Q: The target is the molybdopterin synthase catalytic subunit from Gammaproteobacteria.

Target sequence: MFTLSLEPLEAEALKAKVINPQSGGFVAFEGWVRNHNQKKEVTELHYEAHEKLAVQVGNAIMQDAMNKFDINLAYCCHRVGRLAIGDMAIWVGVSSDHRKAAFAACEYILNQTKAKVPIWKNEFYQNGESGWVEANL

Starting minibinder sequence: DHREFWRKLQRVFDLFMEAAEGDKEAERQLRALAAELAREDPTAKVEVGEEEVRVEFKGKTTVLPR

Structure prediction before any mutation:
Amino acid sequence: MFTLSLEPLEAEALKAKVINPQSGGFVAFEGWVRNHNQKKEVTELHYEAHEKLAVQVGNAIMQDAMNKFDINLAYCCHRVGRLAIGDMAIWVGVSSDHRKAAFAACEYILNQTKAKVPIWKNEFYQNGESGWVEANL
Amino acid sequence: DHREFWRKLQRVFDLFMEAAEGDKEAERQLRALAAELAREDPTAKVEVGEEEVRVEFKGKTTVLPR
Repeated sequence: MFTLSLEPLEAEALKAKVINPQSGGFVAFEGWVRNHNQKKEVTELHYEAHEKLAVQVGNAIMQDAMNKFDINLAYCCHRVGRLAIGDMAIWVGVSSDHRKAAFAACEYILNQTKAKVPIWKNEFYQNGESGWVEANL
Repeated sequence: DHREFWRKLQRVFDLFMEAAEGDKEAERQLRALAAELAREDPTAKVEVGEEEVRVEFKGKTTVLPR
């Protein structure tokens, strides 16, 4: 399942969405706002999304991952709106019988989300400038 | 102005979803708006194909089947 949140992401609550007795492994990724980018000091970030399309495309990625990898549950939540340094921007979690599939699916979901989901980052810098940022790895 | 550009991009995505569902008027409006957007930012690309519609902006490519 893929969701957007205007509220701070809570790792324990998100983890609870993929806990189950069939799974022997759990893998998660947390993406955090860094204090720098491209040799500039970042002061804040805004994530803007087309909400309906982002949820639609994101859920298609999650279903594709469920079909492609031998996993039990997967969940992804992307924060939108204004974020401060250190805030969690994205959480991806996967549970599976064995660890290999969970690692592979978690990376796949993250990479596909960054490549395809219509969520963009606008960075604000110490010098008062701002700009839309390329979705790079 | 980042707000003005973002409003146009939001409208592109609204038309994009309607065009993917087969709305011919939305498709015409999307093609016109895409041409306008490409003049303002040549890294923004919109393609309306027979089997899919596609938007590329700032390293992301969003695709919907038709």

A: All the structures and binding effects discussed here are computed predictions, not measurements.

Q: Does the binder mutant T62V retain, exceed or fall short of the starting design's binding?

A: It is predicted to exceed it, and becomes the parent. On strand 3, threonine hydrogen-bonds to the backbone of target K116. Valine gives up that bond, keeps contact with target L53 and adds P118, suggesting that this patch prefers a nonpolar side chain.

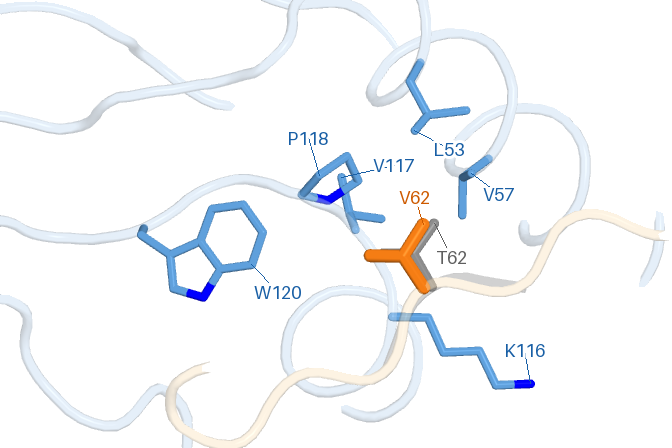
T62V near target L53, K116 and P118, with the old side chain gray, the new one orange and target residues blue. The close-ups each come from a single predicted structure, whose polar contacts are dashed; the description keeps to bonds found in a majority of the models.

Q: Do F57Y, K58G, K60Q and V62M together weaken binding?

A: Yes, sharply, in the prediction. Binder positions 57 and 58 stop packing against target W120 and W132, and position 60 loses its hydrogen bonds to the target backbone at T113, K114 and V117. No single mutation can be blamed, and the parent stays.

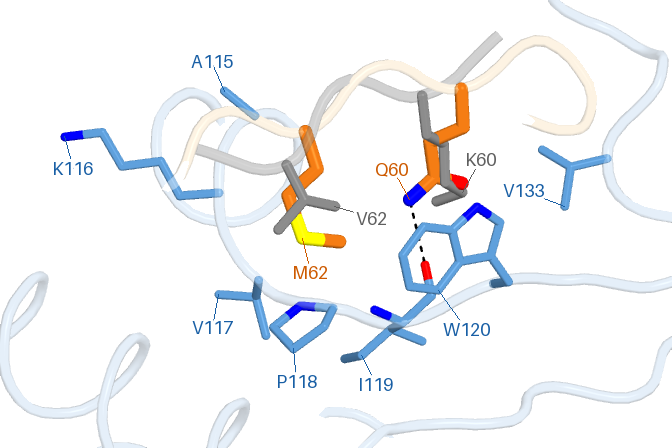
K60Q and V62M near target K116, I119 and W120, with the old binder laid onto the new pose.

Q: What's the binding outcome of M17L?

A: A predicted improvement, and it is kept. Both side chains reach from helix 1 to target K52 and L53, while binder V62 shifts from target L53 to W120. The less flexible leucine may cover the same surface at a lower entropic cost.

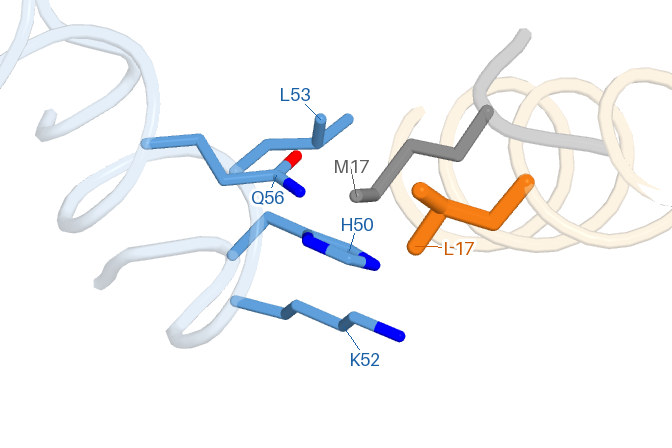
M17L beside target K52 and L53.

Q: Does binding get worse or better with F13M?

A: Much worse, the prediction says, so F13 stays. Its ring on helix 1 lies against target H50, L53, P118 and W120. Methionine misses P118, and probably fills this site less well than a broad, rigid ring.

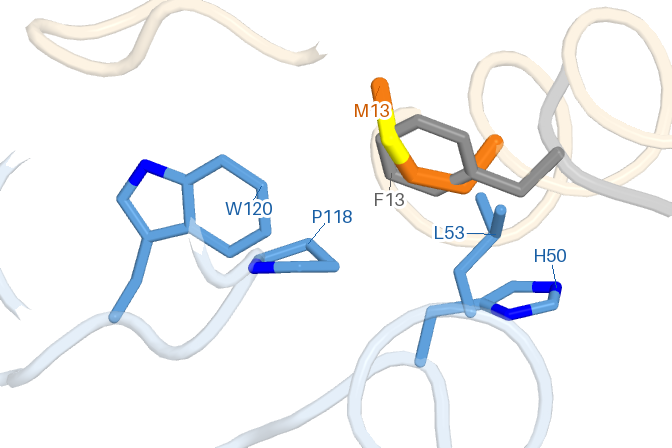
F13M among target H50, L53, P118 and W120.

Q: Choose one label for K60E: beneficial, detrimental or neutral.

A: Strongly detrimental, as modelled, and it is dropped. The strand 3 lysine hydrogen-bonds to the backbone of target T113, K114, V117 and I119. Glutamate instead forms a salt bridge with target K114, and the binder shifts. Backbone carbonyls likely call for a positive donor, which a carboxylate cannot supply.

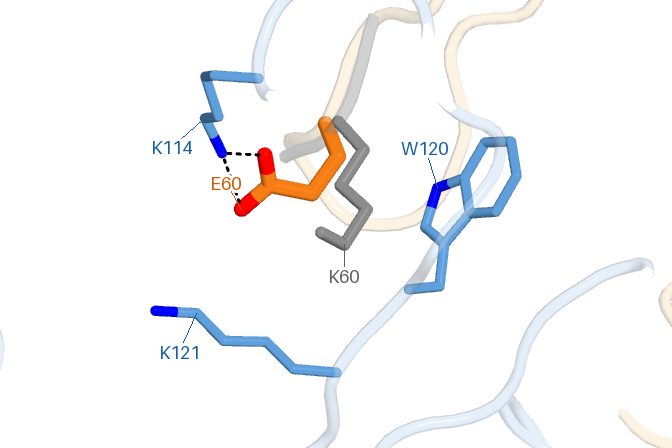
K60E near target K114 and W120, with the old binder laid onto the new pose.

Q: Does Q10N retain, exceed or fall short of the parent's binding?

A: It is expected to exceed it, and carries forward. Either helix 1 residue only grazes target A49 and H50. Elsewhere, binder H2 gains a hydrogen bond to target N122, but the local contacts don't explain the improvement.

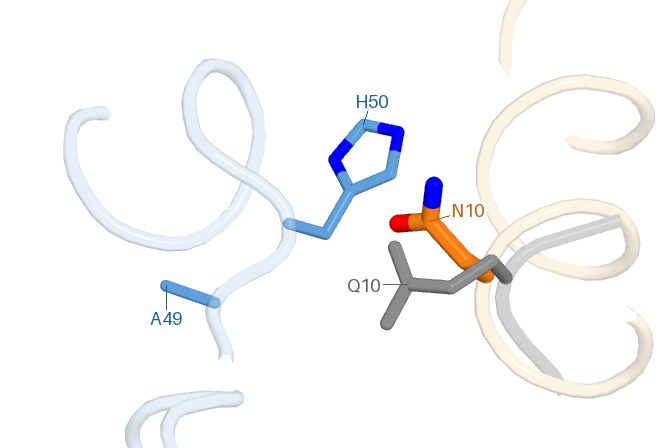
Q10N beside target A49 and H50.

Q: Does V53L weaken binding?

A: No, predicted binding looks unaffected, and the parent is unchanged. Neither valine nor leucine at this strand 2 position of the binder makes lasting contact with the target.

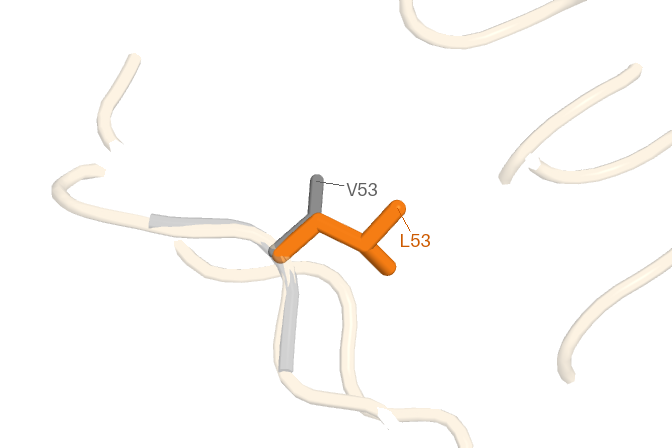
V53L, with no target residue close enough to draw.

Q: What's the outcome of D14K?

A: A large predicted reduction, so D14 stays. This helix 1 aspartate hydrogen-bonds to target H50, whereas the mutant cannot be placed reliably on the target. Replacing a short acceptor with a long, positive side chain plausibly breaks that pairing.

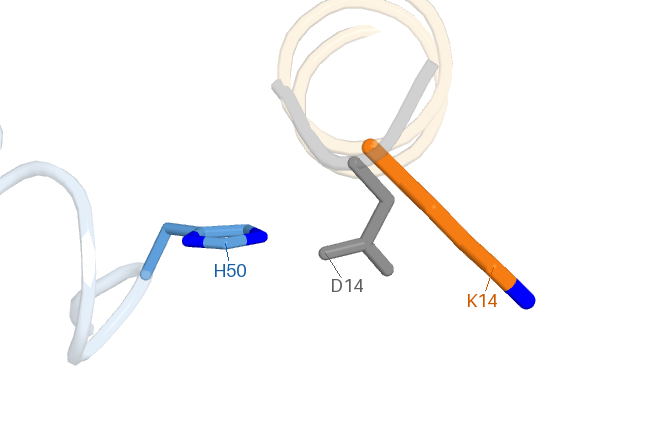
D14K with target H50.

Q: Is binding worse or better with W6M?

A: Most likely neither, by the prediction, and W6 remains. On helix 1, methionine loses tryptophan's contacts with target E48 and A49 but still meets W120 and W132, which may be the packing that matters.

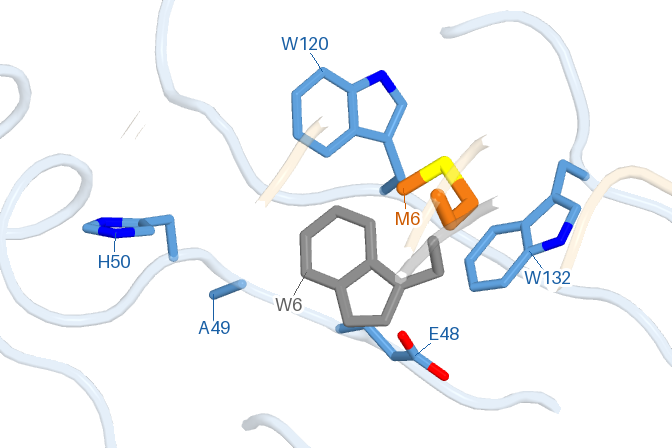
W6M near target E48, A49, W120 and W132.

Q: Is Q29E beneficial, detrimental or neutral?

A: Neutral, as computed, and not adopted here. Neither helix 2 residue engages the target steadily. The bond from binder H2 to target N122 disappears at no evident cost.

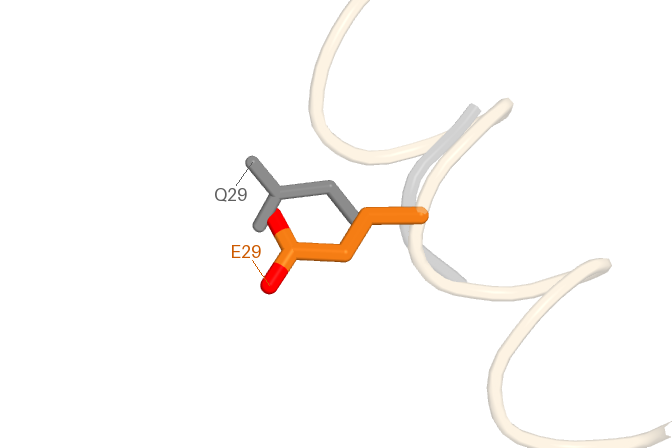
Q29E, with no target residue within drawing range.

Q: Does a mutant with N10Q, L17M, V46A and V62T match, exceed or fall short of the parent?

A: Its predicted binding falls far short, so it is dropped. It reverses the mutations kept so far and trims a strand 1 residue outside the interface. Binder position 62 leaves target P118 and W120, and binder K60 loses its bonds to target T113 and K114. The individual effects cannot be separated.

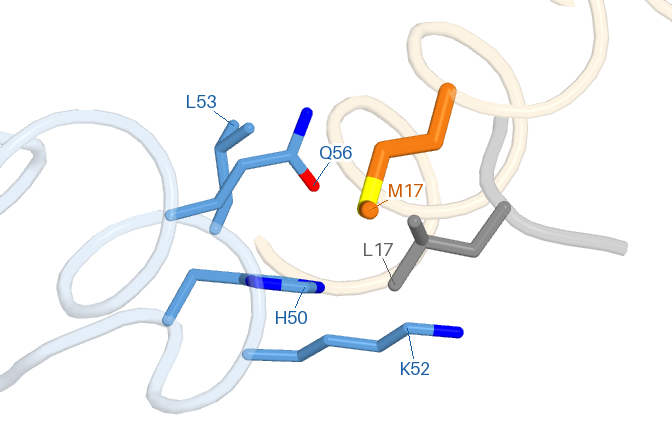
L17M beside target K52 and L53.

Q: Does V55L weaken binding?

A: Yes, a large loss is predicted, and V55 stays. In the parent, this strand 2 valine touches target W120. Leucine loses that contact, and binder W6 and F57 lose target W132. The extra bulk may disturb the packing around both target tryptophans.

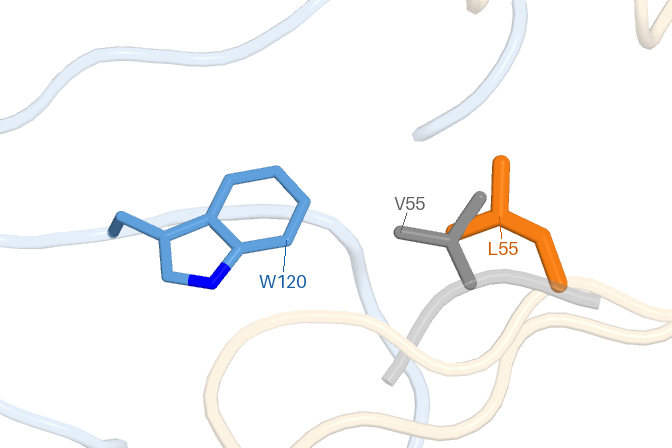
V55L with target W120.

Q: What happens to binding with F16I?

A: No meaningful shift is predicted, and F16 remains. Isoleucine lacks the phenylalanine's contact with target L53, so that helix 1 contact appears dispensable.

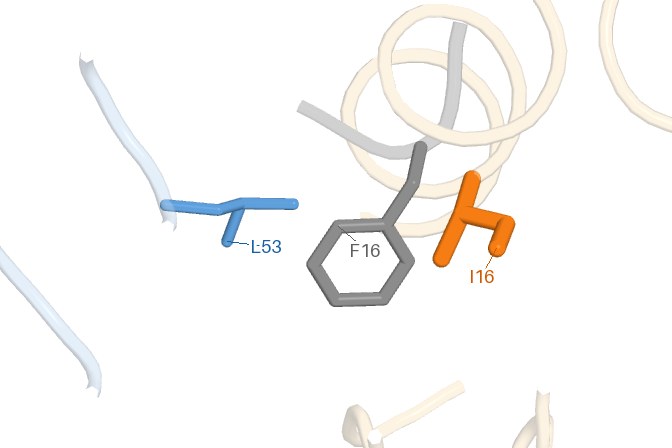
F16I with target L53.

Q: Does V62Q make binding worse or better?

A: Far worse, as modelled, so valine stays. Glutamine still touches target P118 and W120 and, like threonine, bonds to the K116 backbone. That bond apparently fails to repay the cost of placing a polar group against nonpolar rings.

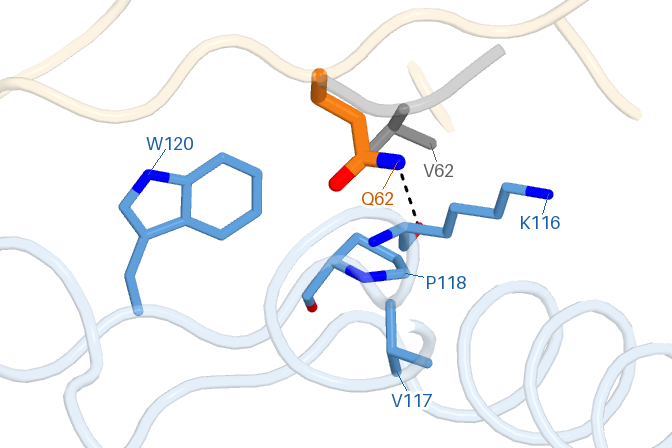
V62Q near target K116, P118 and W120.

Q: Which label fits K58R: beneficial, detrimental or neutral?

A: Detrimental in the prediction, and it is dropped. The loop lysine lies along target W132, V133 and E134, and its backbone hydrogen-bonds to that of A135. Arginine keeps only W132, suggesting that charge alone does not ensure a fit.

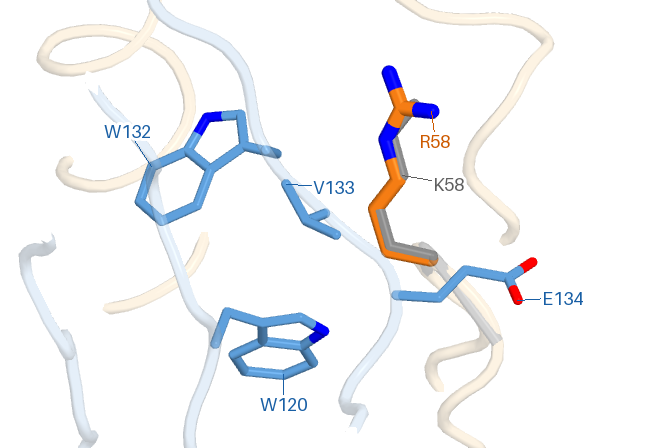
K58R near target W132, V133 and E134.

Q: Do N10Q, F16H, K58H and V62T together retain, exceed or fall short of the parent's binding?

A: They are predicted to fall far short, and none is kept. Binder H16 still meets target L53, while binder H58 loses target V133 but hydrogen-bonds to E134. Binder T62 loses target W120. Undoing the earlier gains at positions 10 and 62 may contribute, but no mutation is isolated.

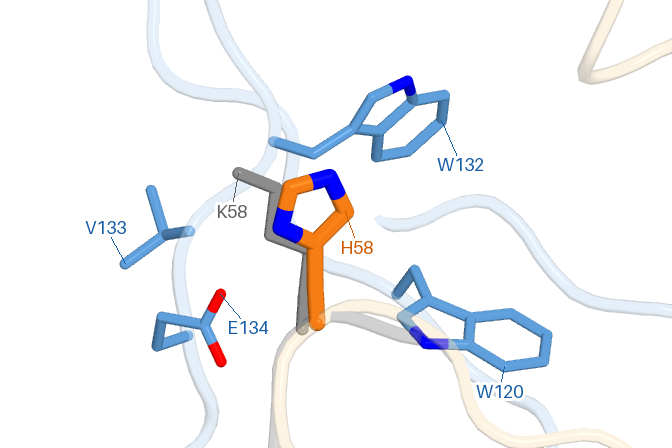
K58H near target W132, V133 and E134.

Q: Does L9R weaken binding?

A: Yes, severely, by the prediction, so L9 stays. Leucine on helix 1 rests against target W120, while the mutant has no trustworthy bound arrangement. Burying a charge in this nonpolar cluster is the likely problem.

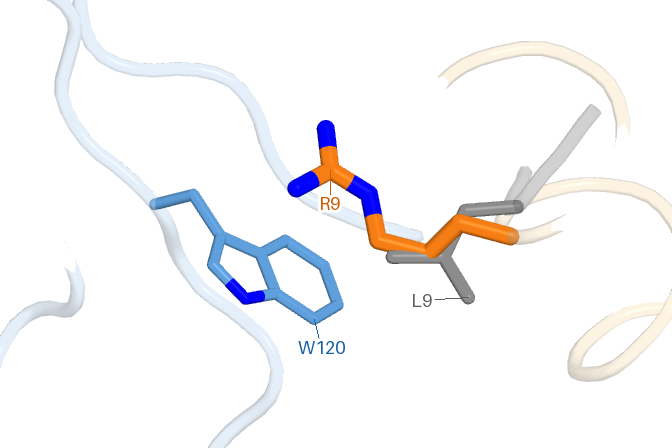
L9R with target W120.

Q: What's the outcome of combining Q29E, A38R, A44L and V53L?

A: A predicted improvement, making this the parent. These binder positions, in helix 2, a loop and strand 2, make no lasting target contact before or after, so contacts don't explain the gain. Q29E and V53L are each neutral alone, which leaves the other mutations or the combination as possible causes.

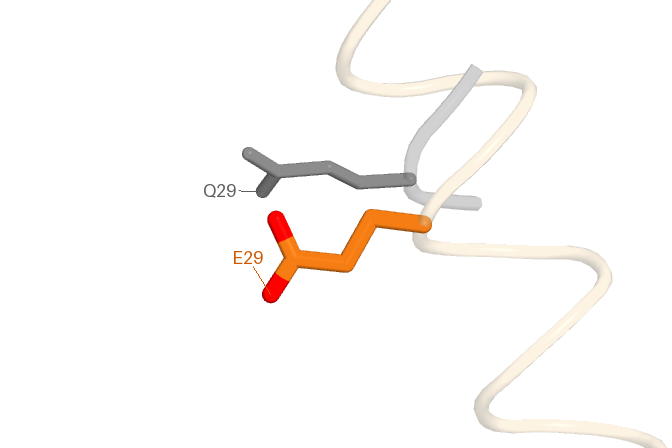
Q29E, with no target residue near enough to show.

Q: Does binding get worse or better with N10L, D14E, K58R and L64P?

A: Much worse, as computed, and the parent stands. Binder L10 packs against target H50, but binder E14 lacks the aspartate's hydrogen bond to it. Proline at 64, generally a poor strand residue, loses target L53. Binder R58 keeps the lysine's contacts this time. The losses at 14 and 64 are plausible causes, though neither is isolated.

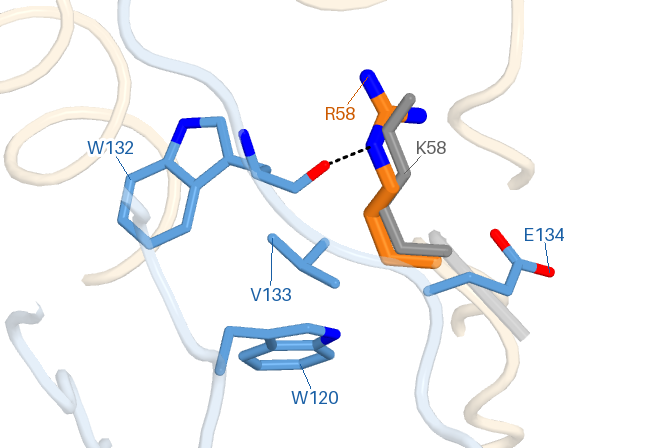
K58R near target W120, W132, V133 and E134.

Q: Which design is best overall?

A: The one carrying Q10N, M17L, Q29E, A38R, A44L, V53L and V62 from T62V. It is predicted to bind far better than the start, with a confidently modelled interface.

Final sequence: DHREFWRKLNRVFDLFLEAAEGDKEAERELRALAAELRREDPTLKVEVGEEELRVEFKGKTVVLPR

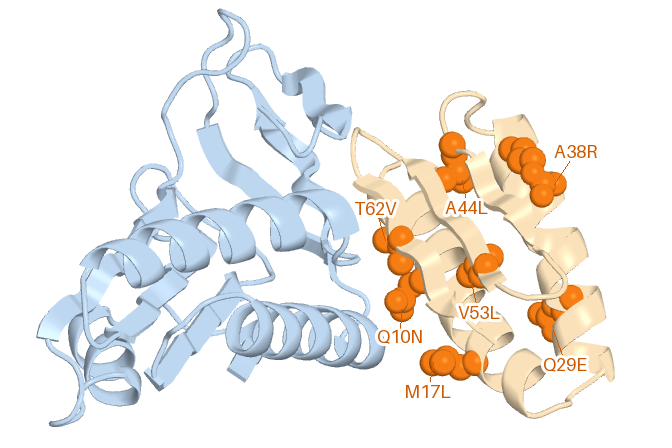
The final complex, with the target pale blue, the binder pale orange and side chains that differ from the start as orange spheres.

Q: What does this target want from a binder?

A: The predictions favor nonpolar packing around target W120, W132, P118 and L53. On the binder, that means an aromatic ring at 13, leucine at 9 and 17, and compact valines at 55 and 62, alongside F57 and L64. Position 6 tolerates methionine, and 16 tolerates isoleucine.

Among the binder's polar residues, they favor D14 paired with target H50, K60 donating hydrogen bonds to the target backbone, lysine over arginine at 58 and asparagine over glutamine at 10. They disfavor reversing the charge at 14 or 60, arginine at 9, methionine at 13, leucine at 55 and polar side chains at 62, even ones that add a hydrogen bond.